Design review of a minibinder against S-ribosylhomocysteine lyase

This site on S-ribosylhomocysteine lyase, from Actinomycetes, posed a problem of mixed chemistry. Its strands carried valine, methionine and tryptophan among polar side chains, a nearby helix presented arginine and glutamine, and loops bordered both. A binder had to cover nonpolar surface without stranding polar groups away from water.

The target sequence: MKQSHDLDHRHVVPPYLRIVNEQTVPGTSQPVALWDFRVAQPNVSQVPGPVMHSLEHFLGTYVRQHHSTIMNVGPMGCMTGLYVWTVGPWSFDDLAGVIAAGLRSIEDADEVPLANVIQCGWAEHHSLEGVKELAARLLAERDQWGDPGPDAHEVSTADLRELSAGR

The starting binder, with 66 residues and two helices: SSEEYKEIVDMLQAAAESMKQEIKYFKEAEEESDGEAAEEYKQYLSKARAALKLLQEILKRMLAAS

A model of the two together, with the target as the first chain:
């Protein structure tokens, strides 16, 4: 099985969309993949909590309504991106197109979907204006989503040993 | 690698549990609503249940192979 690995976060240039783990479903030819949609510079900035929460609601709702093989969209704990899980032969162009369409759907939204005390753990923890601003910035850089930066590379054992030595 | 296979299995298991909880909450929300809101919840639940079924089928295959 061919697999992608996490990048060394010190050398990436967001935004980008990239497979970080891909497996073949046993007994089939179908891949199952985990994608990194990185939207903020690791260790430098984070998406504000209300903005990320709103982004998750918009994209999560959009993919659920329009695509049956995008299984989940969820924020990273570090708040610098989202994980997307897919089943089937998703290309970069196809998934990036779906995410871009989901972001465009935010432009004319009057409210964050499912942002109420019944359906959301913290219904007031949202920012409609913040998520519109973030979506516009991500869309403006759409052509760069395939490029994690000129110095991007996968985490290596050598890098980890260097860090431990105080370099 | 076997480590990356296990990683994706673990993440899919966590996603399945999260989806079960999501479905539970939206089922309750649907039962407490009416009209267009209730219909919107029904459509979302239909798609969420289909996605969970697919995810569970994938997990069954992946766990059986490991």
């Amino acid at each position: 099985m061919k697999q992608s690995h996490d990048l060394d976060h010190r050398h990436v240039v967001p935004p980008y969309l990239r497979i970080v783990n891909e497996q073949t479903v046993p007994g089939t030819s179908q891949p199952v993949a985990l994608w990194d949609f990185r939207v903020a510079q690791p260790n430098v900035s984070q998406v504000p909590g209300p903005v990320m929460h709103s982004l998750e609601h918009f994209l999560g709702t959009y993919v659920r309504q329009h695509h049956s093989t995008i299984m989940n969209v969820g924020p990273m704990g570090c708040m610098t991106g989202l994980y997307v899980w897919t089943v089937g032969p998703w290309s970069f162009d196809d998934l990036a197109g779906v995410i871009a369409a989901g972001l465009r759907s935010i432009e004319d939204a009057d409210e964050v979907p499912l942002a109420n005390v019944i359906q959301c753990g913290w219904a007031e923890h949202h920012s409609l204006e913040g998520v519109k601003e973030l979506a516009a910035r991500l869309l403006a850089e759409r052509d760069q989503w395939g490029d994690p930066g000129p110095d991007a590379h996968e985490v290596s054992t050598a890098d980890l040993r260097e860090l431990s030595a105080g370099r | 690698s076997s480590e990356e296979y296990k990683e994706i299995v673990d993440m899919l298991q966590a996603a399945a549990e999260s989806m079960k909880q999501e479905i539970k909450y939206f089922k309750e929300a649907e039962e407490e609503s009416d009209g267009e809101a209730a219909e919107e919840y029904k459509q979302y639940l239909s798609k969420a249940r289909a996605a969970l079924k697919l995810l569970q089928e994938i997990l069954k295959r992946m766990l059986a192979a490991s």

All structures and effects were computed, by comparing predicted interfaces, and none was measured. Each mutant was built on and compared with the best design so far, called the template.

Mutant 1. With Y5H and M62I together, the interface was predicted to bind far worse. In the template, binder Y5 on the first helix had rested against target Q23, and binder M62 on the second against target V32. The mutant could not be placed reliably, so its new contacts were unknown. Histidine offers a smaller, more polar ring, and isoleucine trades methionine's flexible reach for a branch near the backbone. Either could have loosened the packing, and both were dropped.

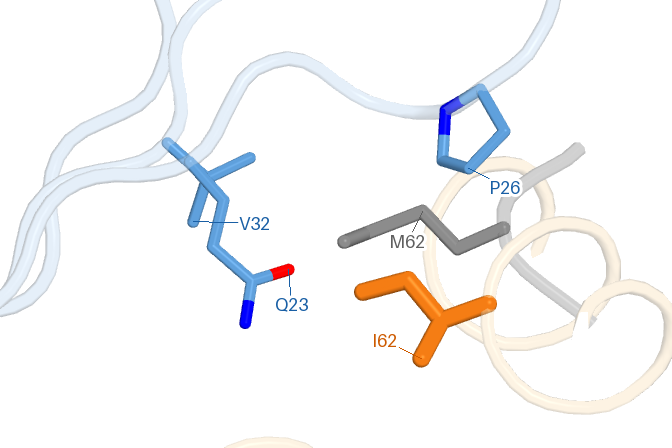
The M62I change near target Q23, P26 and V32, with the old side chain in gray, the new one in orange and target residues in blue. The close-ups each come from a single predicted structure, whose polar contacts are dashed; a bond that most other predictions lack is treated as absent in the text.

Mutant 2. With Y25F, binding was expected to stay about level with the template. Binder Y25, on the first helix, had no consistent partner on the target, and the phenylalanine only grazed target I118. Elsewhere, binder M19 came to lie against target M71. The tyrosine hydroxyl seemed to contribute little at this edge of the site, and the template was left as it was.

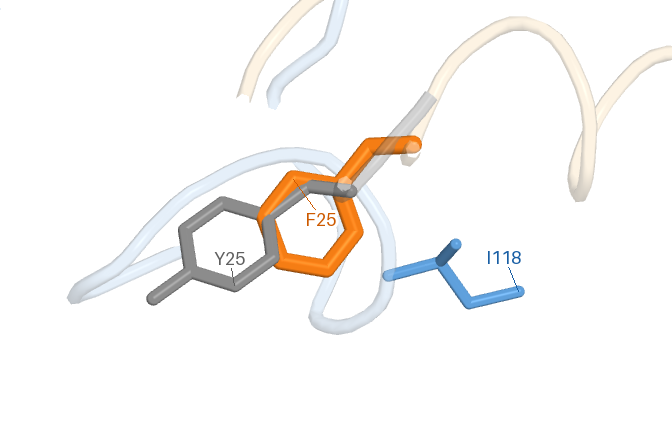
The Y25F change beside target I118.

Mutant 3. The mutant combining M11A and Y25F appeared, in the model, to bind about as strongly as the template. Binder M11, on the first helix, had lain against L34 and W85 on the target's strands, while alanine kept only W85. Binder F25 again brushed target I118, and binder M19 again met target M71. Since Y25F alone had been neutral, the long side chain at position 11 appeared dispensable in this background. Neither change was kept.

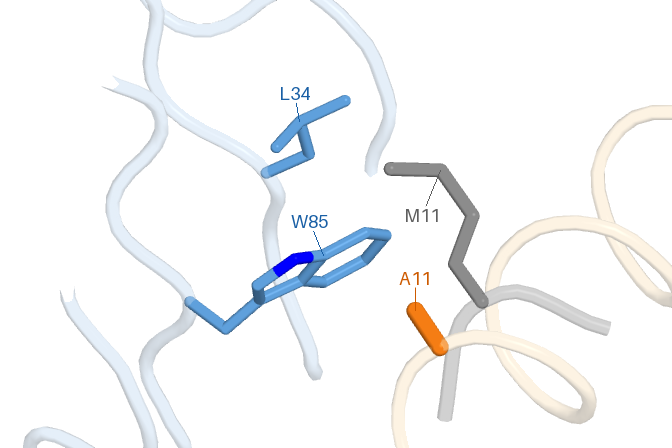
The M11A change beside target L34 and W85.

Mutant 4. Swapping in Y44K was predicted to leave a much weaker binder. Binder Y44, on the second helix, had leaned on T61 and R64 of the target's helix, and no dependable binding position emerged for the mutant. An aromatic ring provides a broad surface for an arginine to lie against. Lysine removed that surface and brought a positive charge toward target R64, and either effect might explain the loss. Tyrosine stayed.

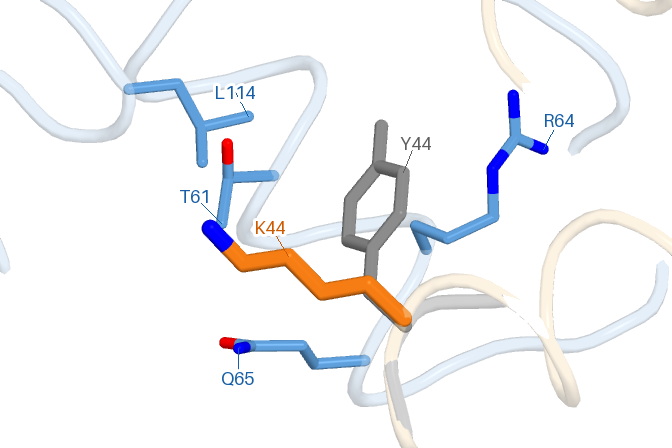
The Y44K change, overlaid on the template's pose, with target T61, R64, Q65 and L114.

Mutant 5. For the pair L54F and I58R, the modelled interface bound far worse. On the second helix, binder L54 had touched target M71, and binder I58 had sat against target V25 and V87. The model left the mutant's position unresolved. Arginine would have put a charge against nonpolar valines, and phenylalanine a rigid ring where a leucine had fitted. This mutant could not separate the two effects, and both changes were discarded.

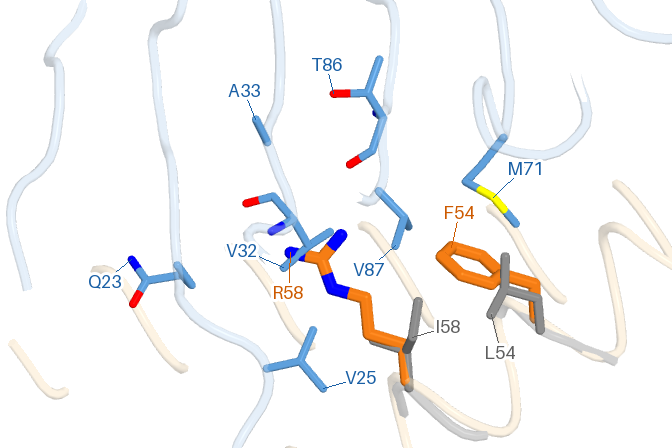
The I58R and L54F changes, overlaid on the template's pose, with target residues including V25, V32, M71 and V87.

Mutant 6. Once E22M and A29V were introduced, binding was expected to fall sharply below that of the template. Binder E22, on the first helix, had formed a salt bridge with target R64, whereas binder A29 had only skimmed target I118 and Q119. No trustworthy arrangement was found for the new complex. Methionine cannot pair with arginine's charge, which made the lost bridge a plausible cause, but valine is bulkier than alanine and less suited to a helix, so it may have contributed. Neither was retained.

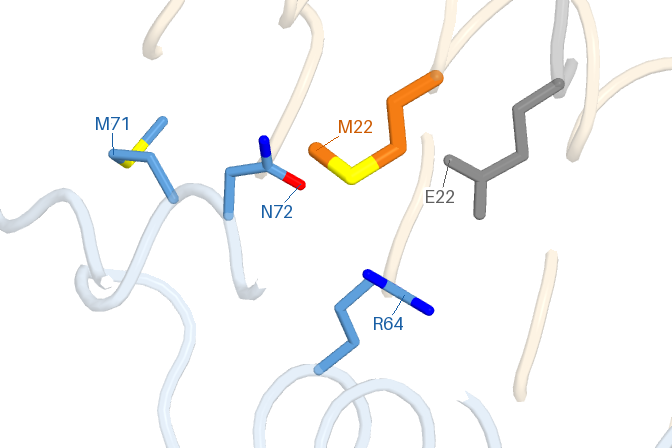
The E22M change near target R64, M71 and N72.

Mutant 7. The mutant carrying K47L and L55A seemed, by prediction, to bind more strongly than the template. On the second helix, binder K47 had lain against target Q65 and hydrogen bonded to its backbone. Leucine gave up that bond but packed against both Q65 and H66 of the target. Binder position 55 made only glancing contact with target M71, as leucine or as alanine. Elsewhere, binder E7 gained contact with target W85, binder M19 with target M71, and binder L54 with target T69. Removing a positive charge near target R64 may have helped, or the smaller alanine may have let the helix settle. Neither change could be credited alone, and both passed into the new template.

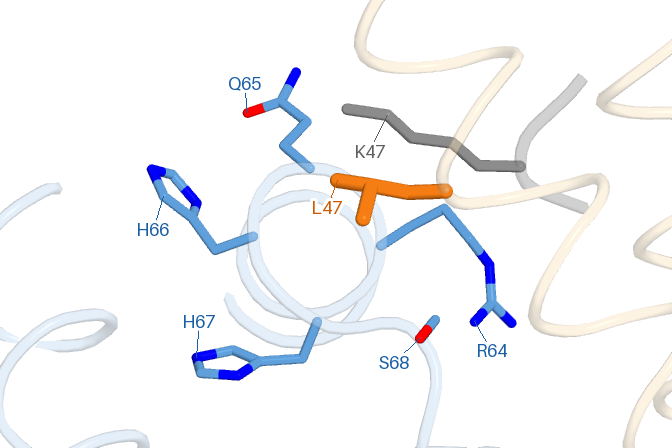
The K47L change beside target R64, Q65, H66, H67 and S68.

Mutant 8. Introducing S1W and A65M was predicted to weaken the binder greatly. Binder S1, at the start of the chain, had been in faint contact with target Q3 and Q23, and binder A65, at the end of the second helix, had sat against P26 in a target loop. The mutant's placement was too uncertain to interpret. Both changes added bulk, and methionine may have crowded the proline, although the tryptophan could also have been responsible. The template kept its small residues.

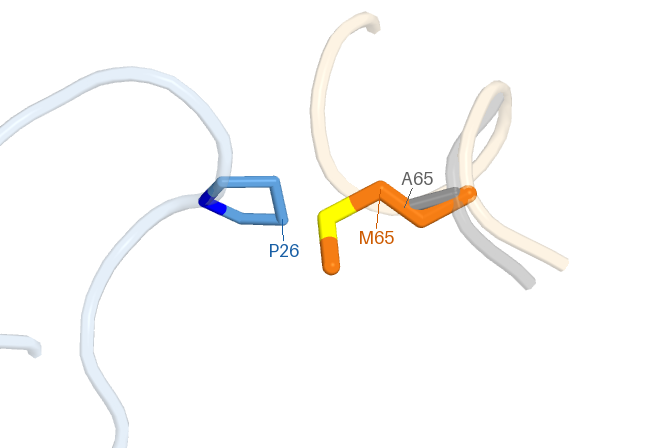
The A65M change, overlaid on the template's pose, beside target P26.

Mutant 9. For A51D, the computed interface bound far worse. Binder A51, in the middle of the second helix, had been tucked against target S68, and the aspartate mutant found no credible position on the target. A carboxylate at such close quarters probably lacked room or had to shed water without adequate replacement partners. Aspartate is also much less favorable than alanine within a helix. The change was set aside.

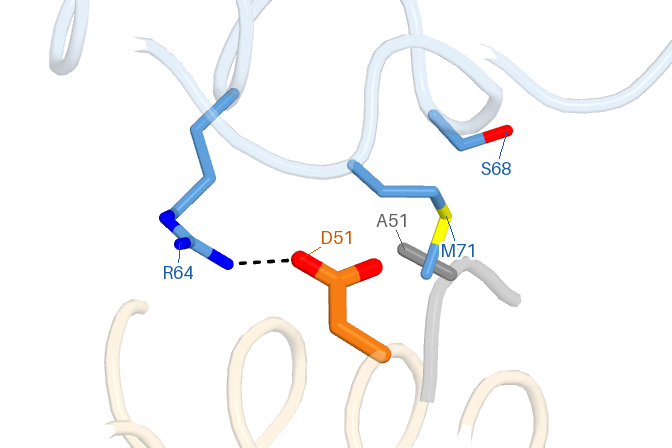
The A51D change among target R64, S68 and M71.

Mutant 10. With E7Y, binding was expected to drop steeply relative to the template. Binder E7, early in the first helix, had hydrogen bonded to target N21 and rested against target W85. The model could not say with confidence where the mutant sat. A ring might look attractive beside a tryptophan, but tyrosine may have been too large here, or unable to reproduce the polar interactions of glutamate. E7 remained.

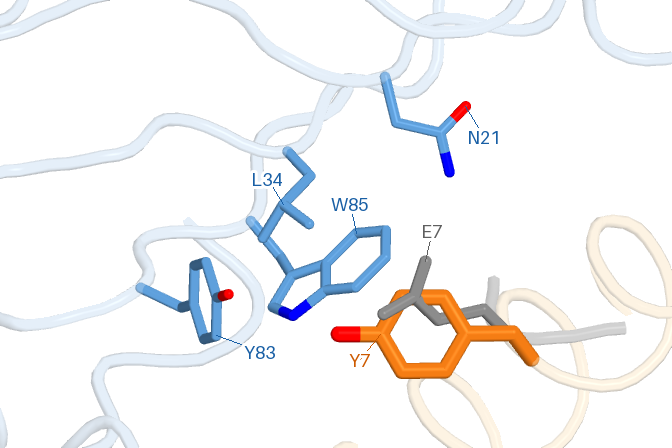
The E7Y change, overlaid on the template's pose, with target N21, L34, Y83 and W85.

Mutant 11. The R61F mutant appeared in the prediction to bind much less strongly than the template. Binder R61, late in the second helix, had packed against target V25 and T28 while hydrogen bonding to the backbone of target P26. The mutant yielded no reliable complex. Phenylalanine offers nonpolar surface, but its side chain cannot donate a hydrogen bond to a backbone carbonyl, which may have mattered at this loop. It was not adopted.

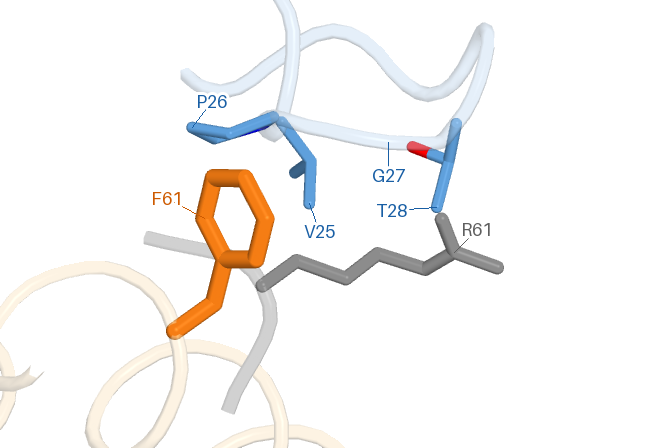
The R61F change beside target V25, P26, G27 and T28.

Mutant 12. Swapping in R61L was predicted to make a far weaker binder. Again no firm placement replaced the arginine's contacts with target V25, P26 and T28. Leucine is smaller than phenylalanine, so ring bulk alone was an unlikely explanation for both results. What the two shared was the loss of arginine's reach, charge and hydrogen bond. Arginine stayed in the template.

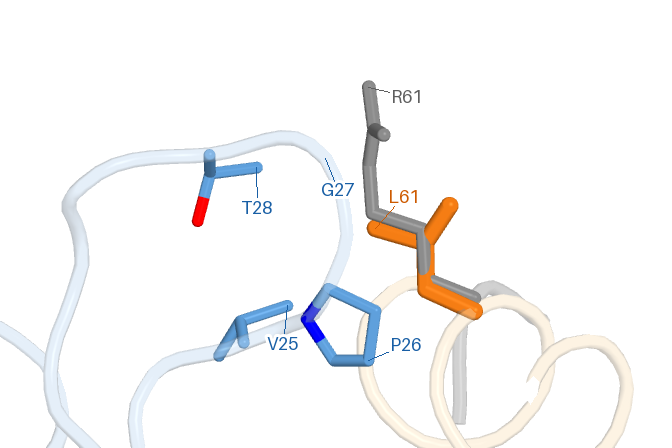
The R61L change beside target V25, P26, G27 and T28.

Mutant 13. For L54F alone, the interface was modelled as binding far worse. In this template, binder L54 had nestled against target T69 and V87, and the mutant's position was left in doubt. The space probably suited a branched aliphatic side chain better than a larger, flat ring. L54F might therefore have been enough to explain mutant 5, leaving the effect of I58R unknown. Leucine was kept.

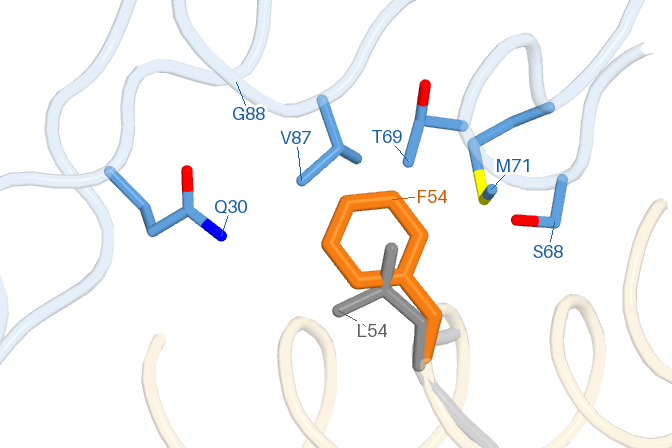
The L54F change, overlaid on the template's pose, with target residues including S68, T69, M71 and V87.

Mutant 14. Once M62F was made, binding was expected to rise greatly over that of the template. Binder M62 had by this stage been resting on target P26, whereas phenylalanine spanned target V25, P26 and V32. The ring appeared to fill a nonpolar corner between loop and strand, which the shorter isoleucine of mutant 1 might not have spanned. Binder L54 also regained target M71. The predicted gain came even though binder E4 lost its packing against target N21, binder E7 its hydrogen bond to that residue, and binder L47 its contact with target Q65. This mutant became the template.

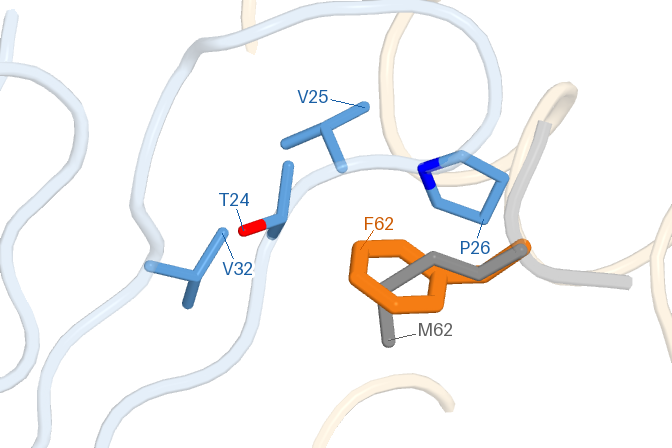
The M62F change among target T24, V25, P26 and V32.

Mutant 15. The I8L mutant seemed, in the computed complex, to bind more strongly than the template. Binder I8, on the first helix, had packed against target Q23, V32 and W85. Leucine kept Q23 and W85 but exchanged V32 for N21, and the binder shifted on the target. Binder E4 gained a hydrogen bond to target H5 and a backbone hydrogen bond with target N21. Binder E7 gained target Q3 and left W85, while binder M11 lost target M71 and N72. Leucine branches farther from the backbone and favors helices, so it may have allowed a better seating, though no single contact explained the gain. The change was carried forward.

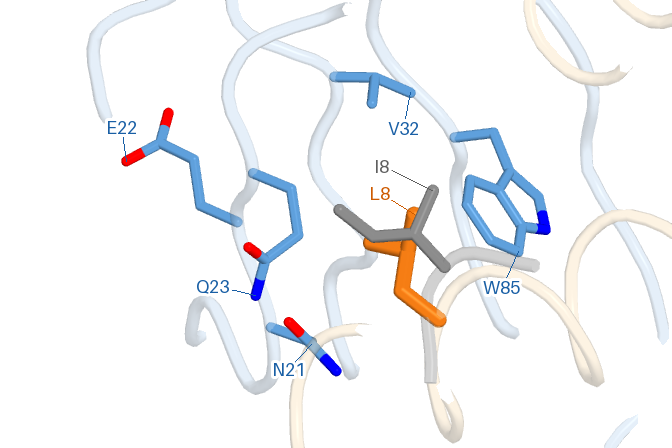
The I8L change, with the old binder overlaid on the new pose, near target N21, E22, Q23, V32 and W85.

Mutant 16. Introducing R61D was predicted to leave a much poorer binder. Binder R61 had packed along target V25, P26 and T28 and still hydrogen bonded to the P26 backbone, while the mutant could not be positioned with any certainty. Aspartate is short, negative and unable to donate that bond. Together with the phenylalanine and leucine results, this suggested a need for a long hydrogen bond donor. The template was unchanged.

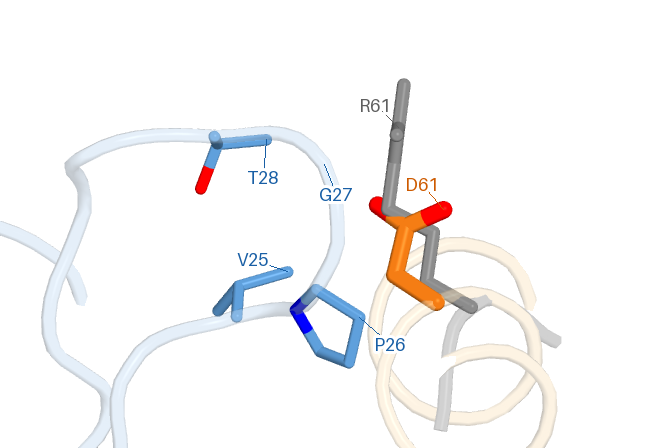
The R61D change, overlaid on the template's pose, with target V25, P26, G27 and T28.

The best design overall was mutant 15, which carried I8L, K47L, L55A and M62F. Its interface was confidently modelled, and it was predicted to bind far better than the starting design.

The final sequence: SSEEYKELVDMLQAAAESMKQEIKYFKEAEEESDGEAAEEYKQYLSLARAALKLAQEILKRFLAAS

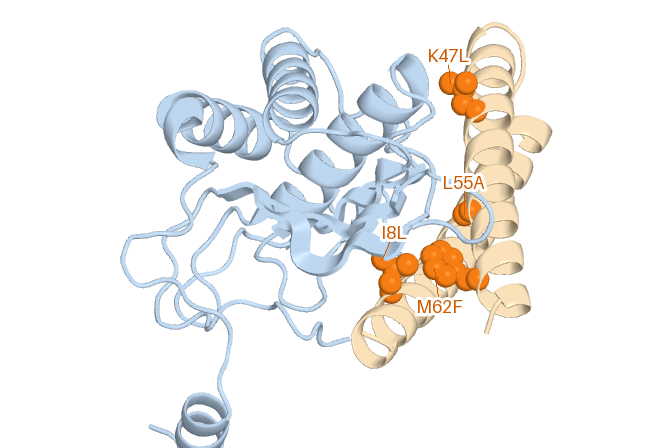
The whole final complex, with the target in pale blue, the binder in pale orange and the side chains that differ from the start as orange spheres.

The predictions favored a second helix with closely fitted nonpolar side chains: phenylalanine at binder position 62 against target V25, P26 and V32, leucine at 54 against target M71 and V87, and a small alanine at 51. Leucine at 47 and alanine at 55 were favored as a pair. On the first helix, leucine at 8 suited target N21, Q23 and W85, while positions 11 and 25 tolerated the changes tried in the starting background.

Around that packing, the predictions favored arginine at binder position 61 for the target's P26 backbone, tyrosine at 44 beside target R64, and glutamate at 7. Binder E22, which paired with target R64, and binder I58, which covered target V25 and V87, also looked worth keeping, although neither was changed alone. The changes to avoid, on these predictions, were a ring at 7 or 54, lysine at 44, aspartate at 51, a nonpolar or acidic residue at 61, and added bulk at both ends of the binder together.